The target is chorismate mutase from Sulfobacillus.

Target sequence: MIRGIRGATTVEQDDAAQILERTQELILEMARVNGVDPEQMSSICFTMTPDLHATFPAEAARKVGWQYVPVICMSELNVPHGLPKTVRVLMQAEMTCAQRDVRHVYQYGAVVLREDLVAADQESQG

Starting binder, a minibinder of 63 residues: DELMKKFLSKIFEKKNIKELEVLLETFLFLKRQSKGAAKSFNFMTYLVIWKVLMRKEKEARAQ

Structure prediction before any mutation:
């Protein structure tokens, strides 16, 4: 079955190197915590908030060696209360877990977006 | 290069998941703090650790 994995990160400036570095960190962690190989990935969608335009965050997938995973970049909605300087990622992959058991990943300033993290991610339940 | 990746992989294959998690965080920190060739080496090492850790975690989840 196909599941969606959400991820988000922030950058300090509209800088191509930092955008790519933090996006690489993000997508690697999204794949690892969900146990998803690139072969299981059907697509990865990237968005950037309008204050970012220095590079294509989807280049991170190529940089980490995922050359066959389809990727696309899109502009994020410019909502006044939205978190600025943010890269968001939607990764779609073949997984066997329930929808509620998907591990979503939020890094740097994007940790404020993880309102739905449940206490169940506290220390291993055995 | 590929030789260095293979050497690092052999070292990390001997580590357990908890050790690899610590190493992953360590090289992530080093990558963030370094520049130039040092950053490139630290990122390569991070990726090697990531691949080994991901495989070991997947094996641990196997039915």
């Amino acid at each position: 079955m196909i599941r969606g994995i959400r991820g988000a990160t922030t950058v300090e400036q509209d800088d191509a190197a930092q955008i790519l570095e933090r996006t690489q960190e993000l997508i690697l962690e999204m794949a690892r915590v969900n146990g998803v190989d690139p072969e299981q990935m059907s697509s990865i969608c990237f968005t950037m908030t309008p204050d970012l335009h220095a590079t294509f965050p989807a280049e991170a997938a190529r940089k980490v060696g995922w050359q066959y995973v389809p990727v696309i970049c899109m502009s994020e909605l410019n909502v006044p209360h939205g978190l600025p300087k943010t890269v968001r990622v939607l990764m779609q992959a073949e997984m066997t877990c329930a929808q509620r058991d998907v591990r979503h990943v939020y890094q740097y300033g994007a940790v404020v977006l993880r309102e739905d993290l449940v206490a169940a991610d506290q220390e291993s339940q055995g | 290069d590929e030789l260095m990746k293979k050497f690092l992989s052999k070292i990390f294959e001997k580590k357990n998941i908890k050790e690899l998690e610590v190493l992953l965080e360590t090289f992530l920190f080093l990558k963030r703090q370094s520049k130039g060739a040092a950053k490139s080496f630290n990122f390569m090492t991070y990726l090697v650790i990531w691949k080994v850790l991901m495989r070991k975690e997947k094996e641990a989840r196997a039915q």

All structures and binding outcomes described here were predicted by computation, and none came from an assay.

## Variant 1: position 43

Mutating F to Q at position 43, in the binder's third helix, gave a large predicted gain. F43 had rested against target Q24, whereas Q43 only grazed target E21. Elsewhere, binder M54 picked up a contact with target R32. These small shifts did not readily explain so large an effect. The variant became the parent sequence.

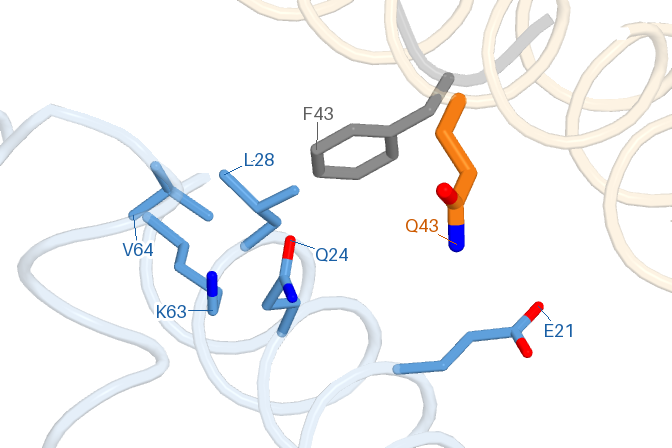
F to Q at position 43, with the old side chain in gray, the new one in orange, and target residues including E21 and Q24 in blue. These views use one predicted model apiece and draw its polar contacts as dashes; the text counts only contacts that most of the models share.

## Variant 2: positions 32, 47, 58 and 61

This variant combined R to G at position 32, L to I at 47, K to R at 58 and R to S at 61. It was far inferior to the parent by the score, and could not be placed reliably on the target.

In the parent, binder R32, in the second helix, formed a salt bridge with target E25 and a hydrogen bond with target Y108. Along the third helix, L47 touched target L28 and V64, K58 paired with target D37, and R61 hydrogen-bonded to the backbone of target G35. Glycine offers no side chain and tends to weaken helices, but no single mutation could be blamed.

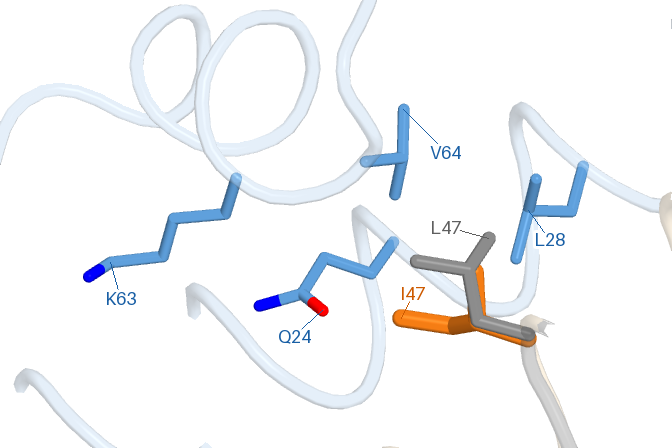
L to I at position 47, beside target Q24, L28, K63 and V64.

## Variant 3: position 50

Changing W to Y at position 50, in the third helix, led to a predicted loss. W50 had lain against target L28, R32 and W66 and hydrogen-bonded to the backbone of that L28. Tyrosine kept everything except the W66 contact, while binder L47 came away from target L28 and V64. The smaller ring probably covered this largely hydrophobic patch less well.

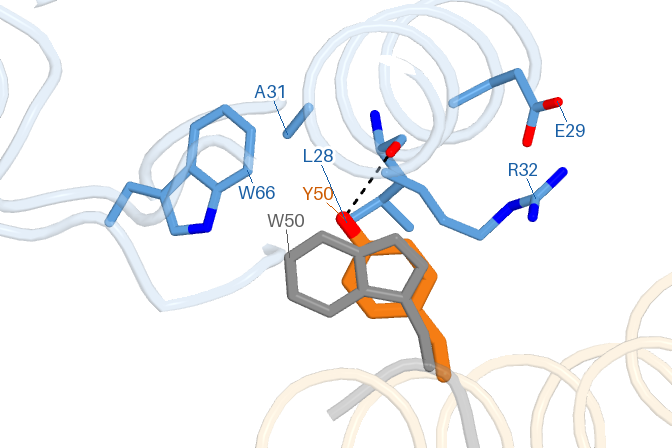
W to Y at position 50, with target L28, R32 and W66.

## Variant 4: positions 31, 43, 58 and 61

K to N at position 31, Q to Y at 43, K to Y at 58 and R to Y at 61 together produced a large predicted loss. No dependable binding geometry emerged. Binder K31, in the second helix, had formed salt bridges with both target E21 and E25. Removing it along with K58 and R61 took three positive charges from the interface, a plausible cause that could not be separated from the effect of adding three bulky rings.

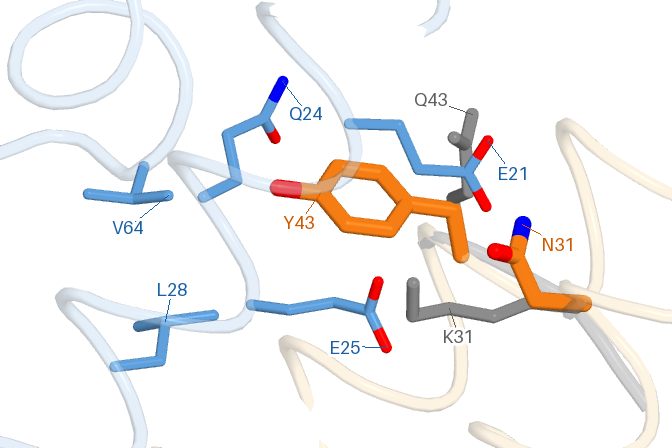
K to N at position 31 and Q to Y at 43, laid onto the parent's pose near target E21, Q24 and E25.

## Variant 5: position 50

With W to R at position 50, the binder was far inferior by the score. This mutation alone left its placement uncertain. Arginine can donate hydrogen bonds, but it is flexible and charged, and was probably a poor substitute for a broad ring against target L28 and W66.

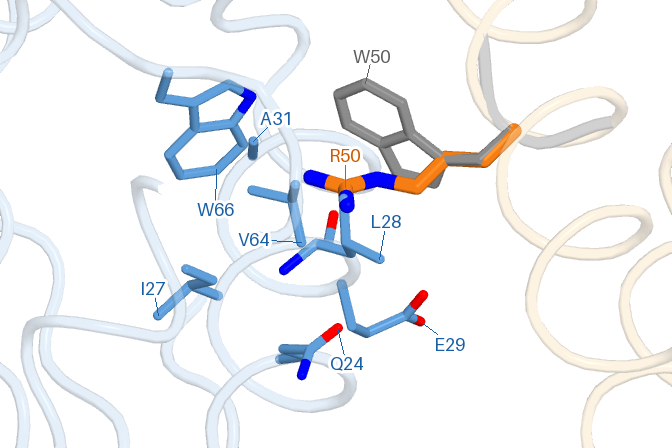
W to R at position 50, laid onto the parent's pose near target L28, V64 and W66.

## Variant 6: positions 32, 43, 50 and 61

The mutations were R to H at position 32, Q to K at 43, W to I at 50 and R to Y at 61. A large predicted loss followed, with no trustworthy model of the complex. Histidine is shorter than arginine and usually neutral, making it a weak partner for target E25, and isoleucine lacks both the breadth and the hydrogen-bond donor of W50. Either could have contributed, as could the other two mutations.

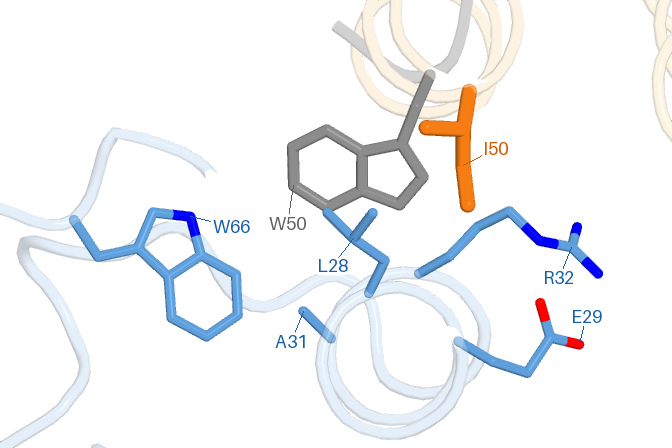
W to I at position 50, with target L28, R32 and W66.

## Variant 7: positions 32, 50, 51 and 58

Combining R to L at position 32, W to F at 50, K to N at 51 and K to L at 58 made the binder far inferior by the score. Its position on the target was unresolved. The leucines could not form the parent's salt bridges to target E25 and D37, and phenylalanine could not supply the hydrogen bond of W50. Binder K51 had only brushed target V64. The individual costs remained unknown.

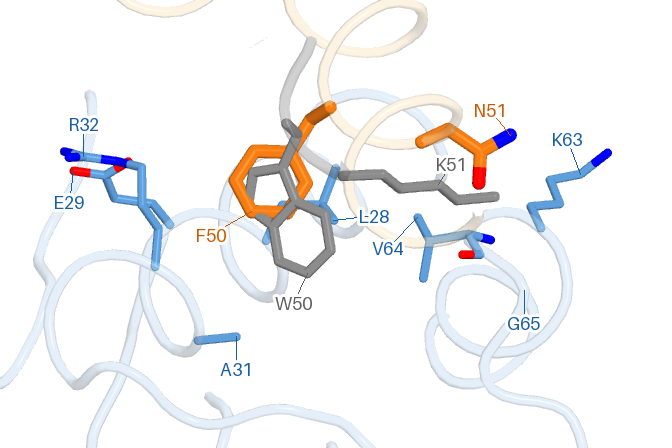
W to F at position 50 and K to N at 51, near target L28, R32 and V64.

## Variant 8: position 61

R to K at position 61, near the binder's C-terminus, brought a predicted loss. R61 had leaned on target G35, a loop residue, and hydrogen-bonded to its backbone, whereas K61 made no lasting contact. Since the charge was unchanged, the reach and multiple hydrogen-bond donors of arginine were probably what mattered.

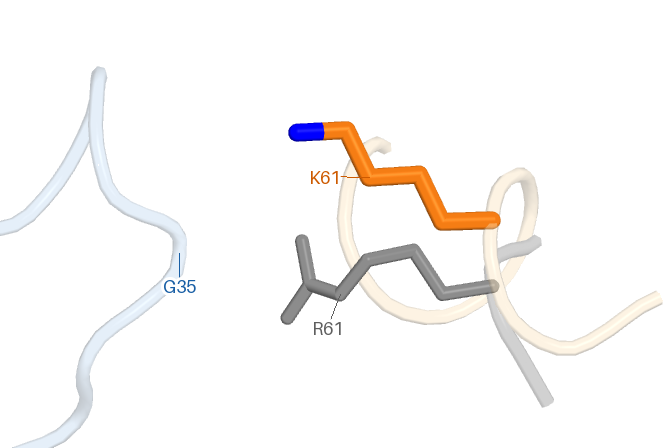
R to K at position 61, beside target G35.

## Variant 9: position 39

Replacing K with L at position 39, early in the third helix, caused a large predicted loss. The salt bridge from K39 to target E21 gave way to a glancing touch, as expected for a nonpolar side chain facing a carboxylate. Binder L53 and E57 also lost hold of target R32, while binder E25 paired with that arginine but came close to the like-charged target E29. The missing bridge to E21 was the most direct explanation.

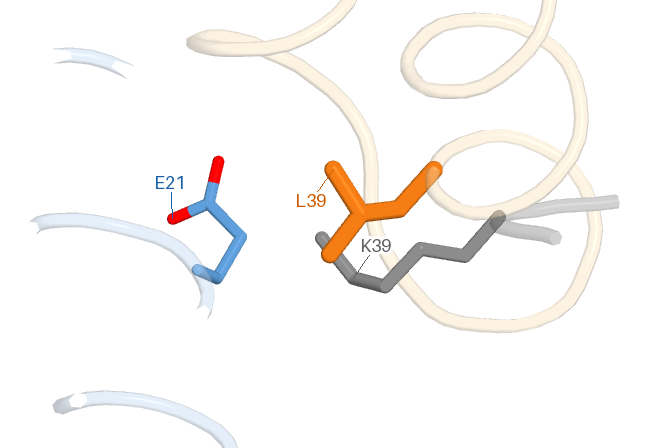
K to L at position 39, beside target E21.

## Variant 10: position 58

K to R at position 58 left the score essentially level with the parent's. Arginine preserved the salt bridge to target D37 and also lay against that residue. Binder K39 gained packing on target E21, while binder L53 and E57 let go of target R32. Either positive side chain appeared to serve at 58, and the parent kept its lysine.

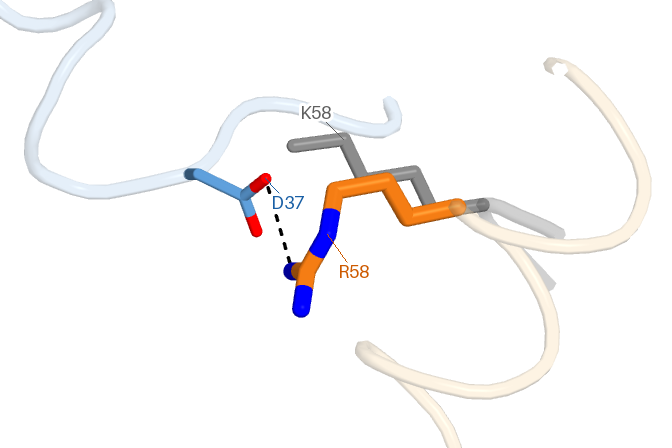
K to R at position 58, beside target D37.

## Variant 11: position 31

The variant with K to R at position 31 was far inferior by the score. Lysine had bridged target E21 and E25, but arginine engaged only E21. A new hydrogen bond from binder Q43 to target Q24 and packing of binder E57 on target R32 did not compensate. The same exchange had been tolerated at 58, but here lysine seemed better shaped to serve two glutamates at once.

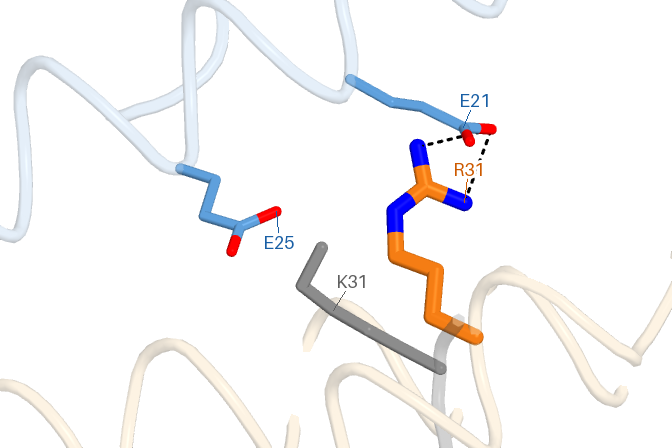
K to R at position 31, with target E21 and E25.

## Variant 12: position 28

For L to P at position 28, in the binder's second helix, the result was a large predicted loss. Binder L28 had rested on target E25, and proline made no stable contact. Binder K31 lost its bridge to target E21 and its packing on target E25, and binder L24 left target R32. Binder E21 and E57 instead met target R32, and binder L30 met target E25. Proline lacks the backbone NH that a helix relies on, so distortion of this helix may have caused the rearrangement.

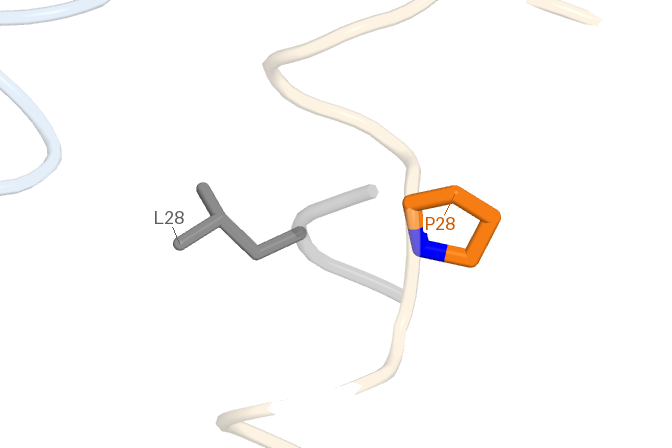
L to P at position 28, with the old binder laid onto the new pose and no target residue close enough to draw.

## Variant 13: position 25

E to D at position 25, also in the second helix, yielded a predicted gain. Neither side chain touched the target consistently. Binder K39 added packing on target E21, and binder L53 and E57 lost their contacts with target R32. The same shifts had accompanied no improvement in variant 10, so the contacts left this gain unexplained. The variant became the new parent sequence.

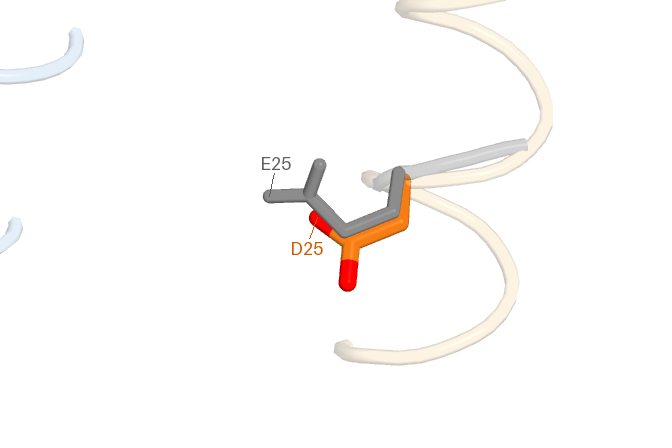
E to D at position 25, with no target residue close enough to draw.

## Variant 14: positions 6, 38, 43 and 47

This variant carried K to A at position 6, A to E at 38, Q to F at 43 and L to K at 47. It was superior by the score, and all four mutations entered the parent sequence.

Positions 6 and 38, in the first and third helices, stayed clear of the target. Q43 had by now settled against target E21, and the restored F43 covered both E21 and Q24. K47 gave up leucine's contact with target V64 but still touched target L28 and added a hydrogen bond to target Q24. Lysine suits such a boundary because it has a nonpolar stem and a polar tip. Binder K31 shifted its packing from target E25 to E21 while keeping both salt bridges. No mutation could be credited alone, so the return of phenylalanine did not show it to be better than glutamine.

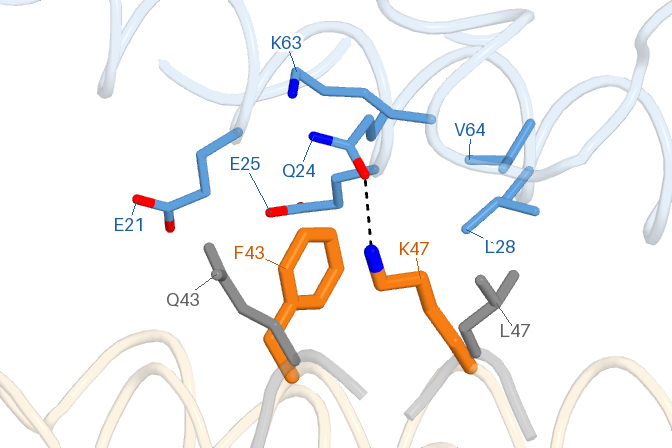
L to K at position 47 and Q to F at 43, near target E21, Q24, L28 and V64.

## Variant 15: positions 25, 34, 39 and 47

D to E at position 25, S to T at 34, K to H at 39 and K to L at 47 added up to a large predicted loss. Position 25 and loop position 34 made no persistent target contact. L47 regained target V64 at the expense of the hydrogen bond to target Q24, and binder L53 returned to target R32. H39 scarcely reached target E21, which also lost its contacts with binder K31 and F43. The near abandonment of E21 was a likely cause, although four mutations were involved.

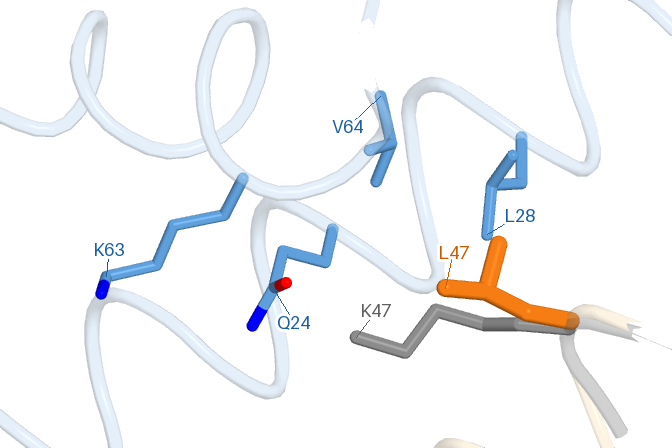
K to L at position 47, with target Q24, L28 and V64.

## Variant 16: position 39

On its own, K to H at position 39 was inferior to the parent by the score. Histidine still lay against target E21, but made a hydrogen bond where lysine had made a salt bridge. Together with the leucine result, this suggested that E21 was best met by a full positive charge. The loss was smaller than in variant 15, implying that other mutations had contributed there.

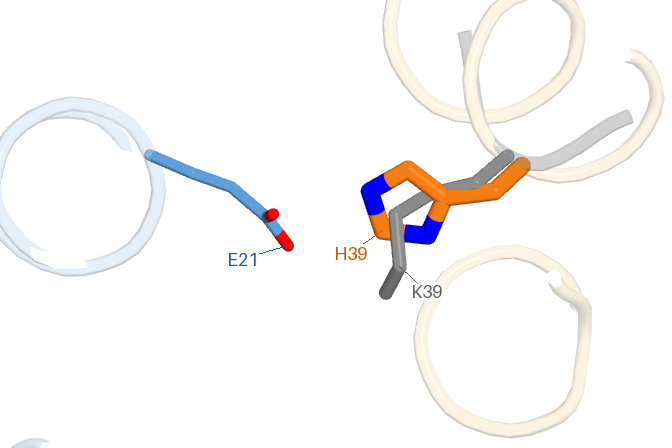
K to H at position 39, beside target E21.

## Variant 17: position 24

Exchanging L for H at position 24, in the second helix, made no appreciable predicted difference. Both side chains rested against target R32, so this contact apparently did not require a strictly nonpolar residue. The parent kept L24.

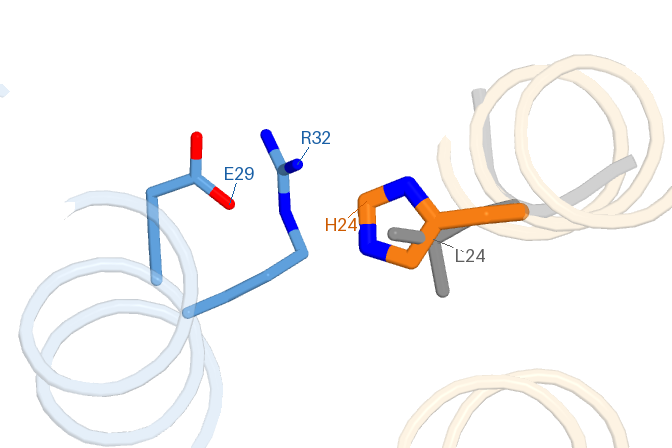
L to H at position 24, with target E29 and R32.

## Variant 18: position 54

A change from M to E at position 54, in the third helix, resulted in a large predicted loss. Methionine had packed against target R32. Glutamate did not pair with that arginine and instead lay against target D37. Losing the packing while bringing two negative charges together probably accounted for the result.

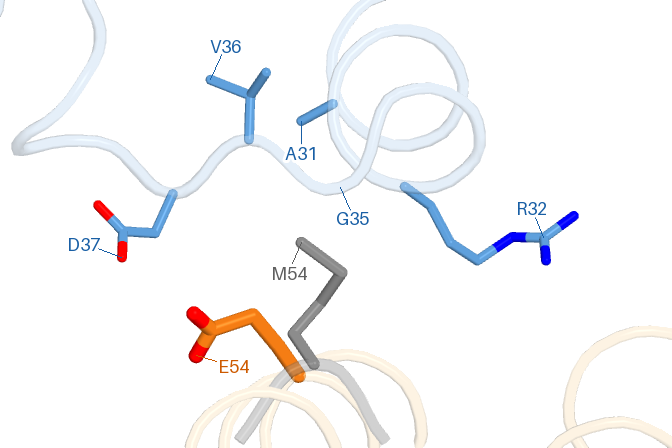
M to E at position 54, with target R32, G35, V36 and D37.

## The best design and what the target favored

Variant 14 was the best design overall, far superior to the start by the score and with a confidently modelled interface. It carried K to A at position 6, E to D at 25, A to E at 38 and L to K at 47, with position 43 back at its original F.

Final sequence: DELMKAFLSKIFEKKNIKELEVLLDTFLFLKRQSKGAEKSFNFMTYKVIWKVLMRKEKEARAQ

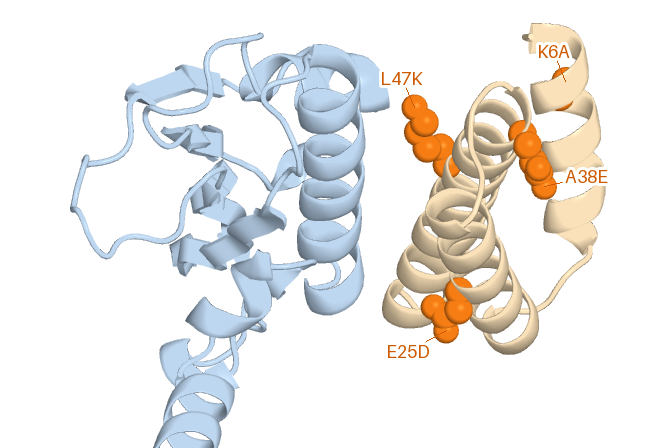
The final complex, with the target in pale blue, the binder in pale orange and side chains that differ from the start as orange spheres.

The predictions favored a large aromatic anchor with positive charges on either side. Tryptophan was preferred at binder position 50, where it covered target L28, R32 and W66 and hydrogen-bonded to the backbone. Binder Y46 and K47 also covered target L28, with K47 and F43 reaching target Q24, although the individual value of these three residues was not established.

Target E21 and E25 were best served by lysines at binder positions 31 and 39. Binder R32 linked target E25 and Y108, but was never mutated alone. At the other end of the site, the predictions favored lysine or arginine at 58 for target D37, and arginine at 61 for the backbone of target G35. Uncharged side chains, methionine at 54 and leucine or histidine at 24, suited packing against target R32. Aspartate was preferred to glutamate at binder position 25, for no evident reason.

The predictions disfavored shrinking or charging the anchor at 50, removing the charge at 39, placing an acid at 54 beside target D37, and putting proline in the second helix. They also argued against treating lysine and arginine as interchangeable, since that exchange was tolerated at 58 but costly at 31 and 61.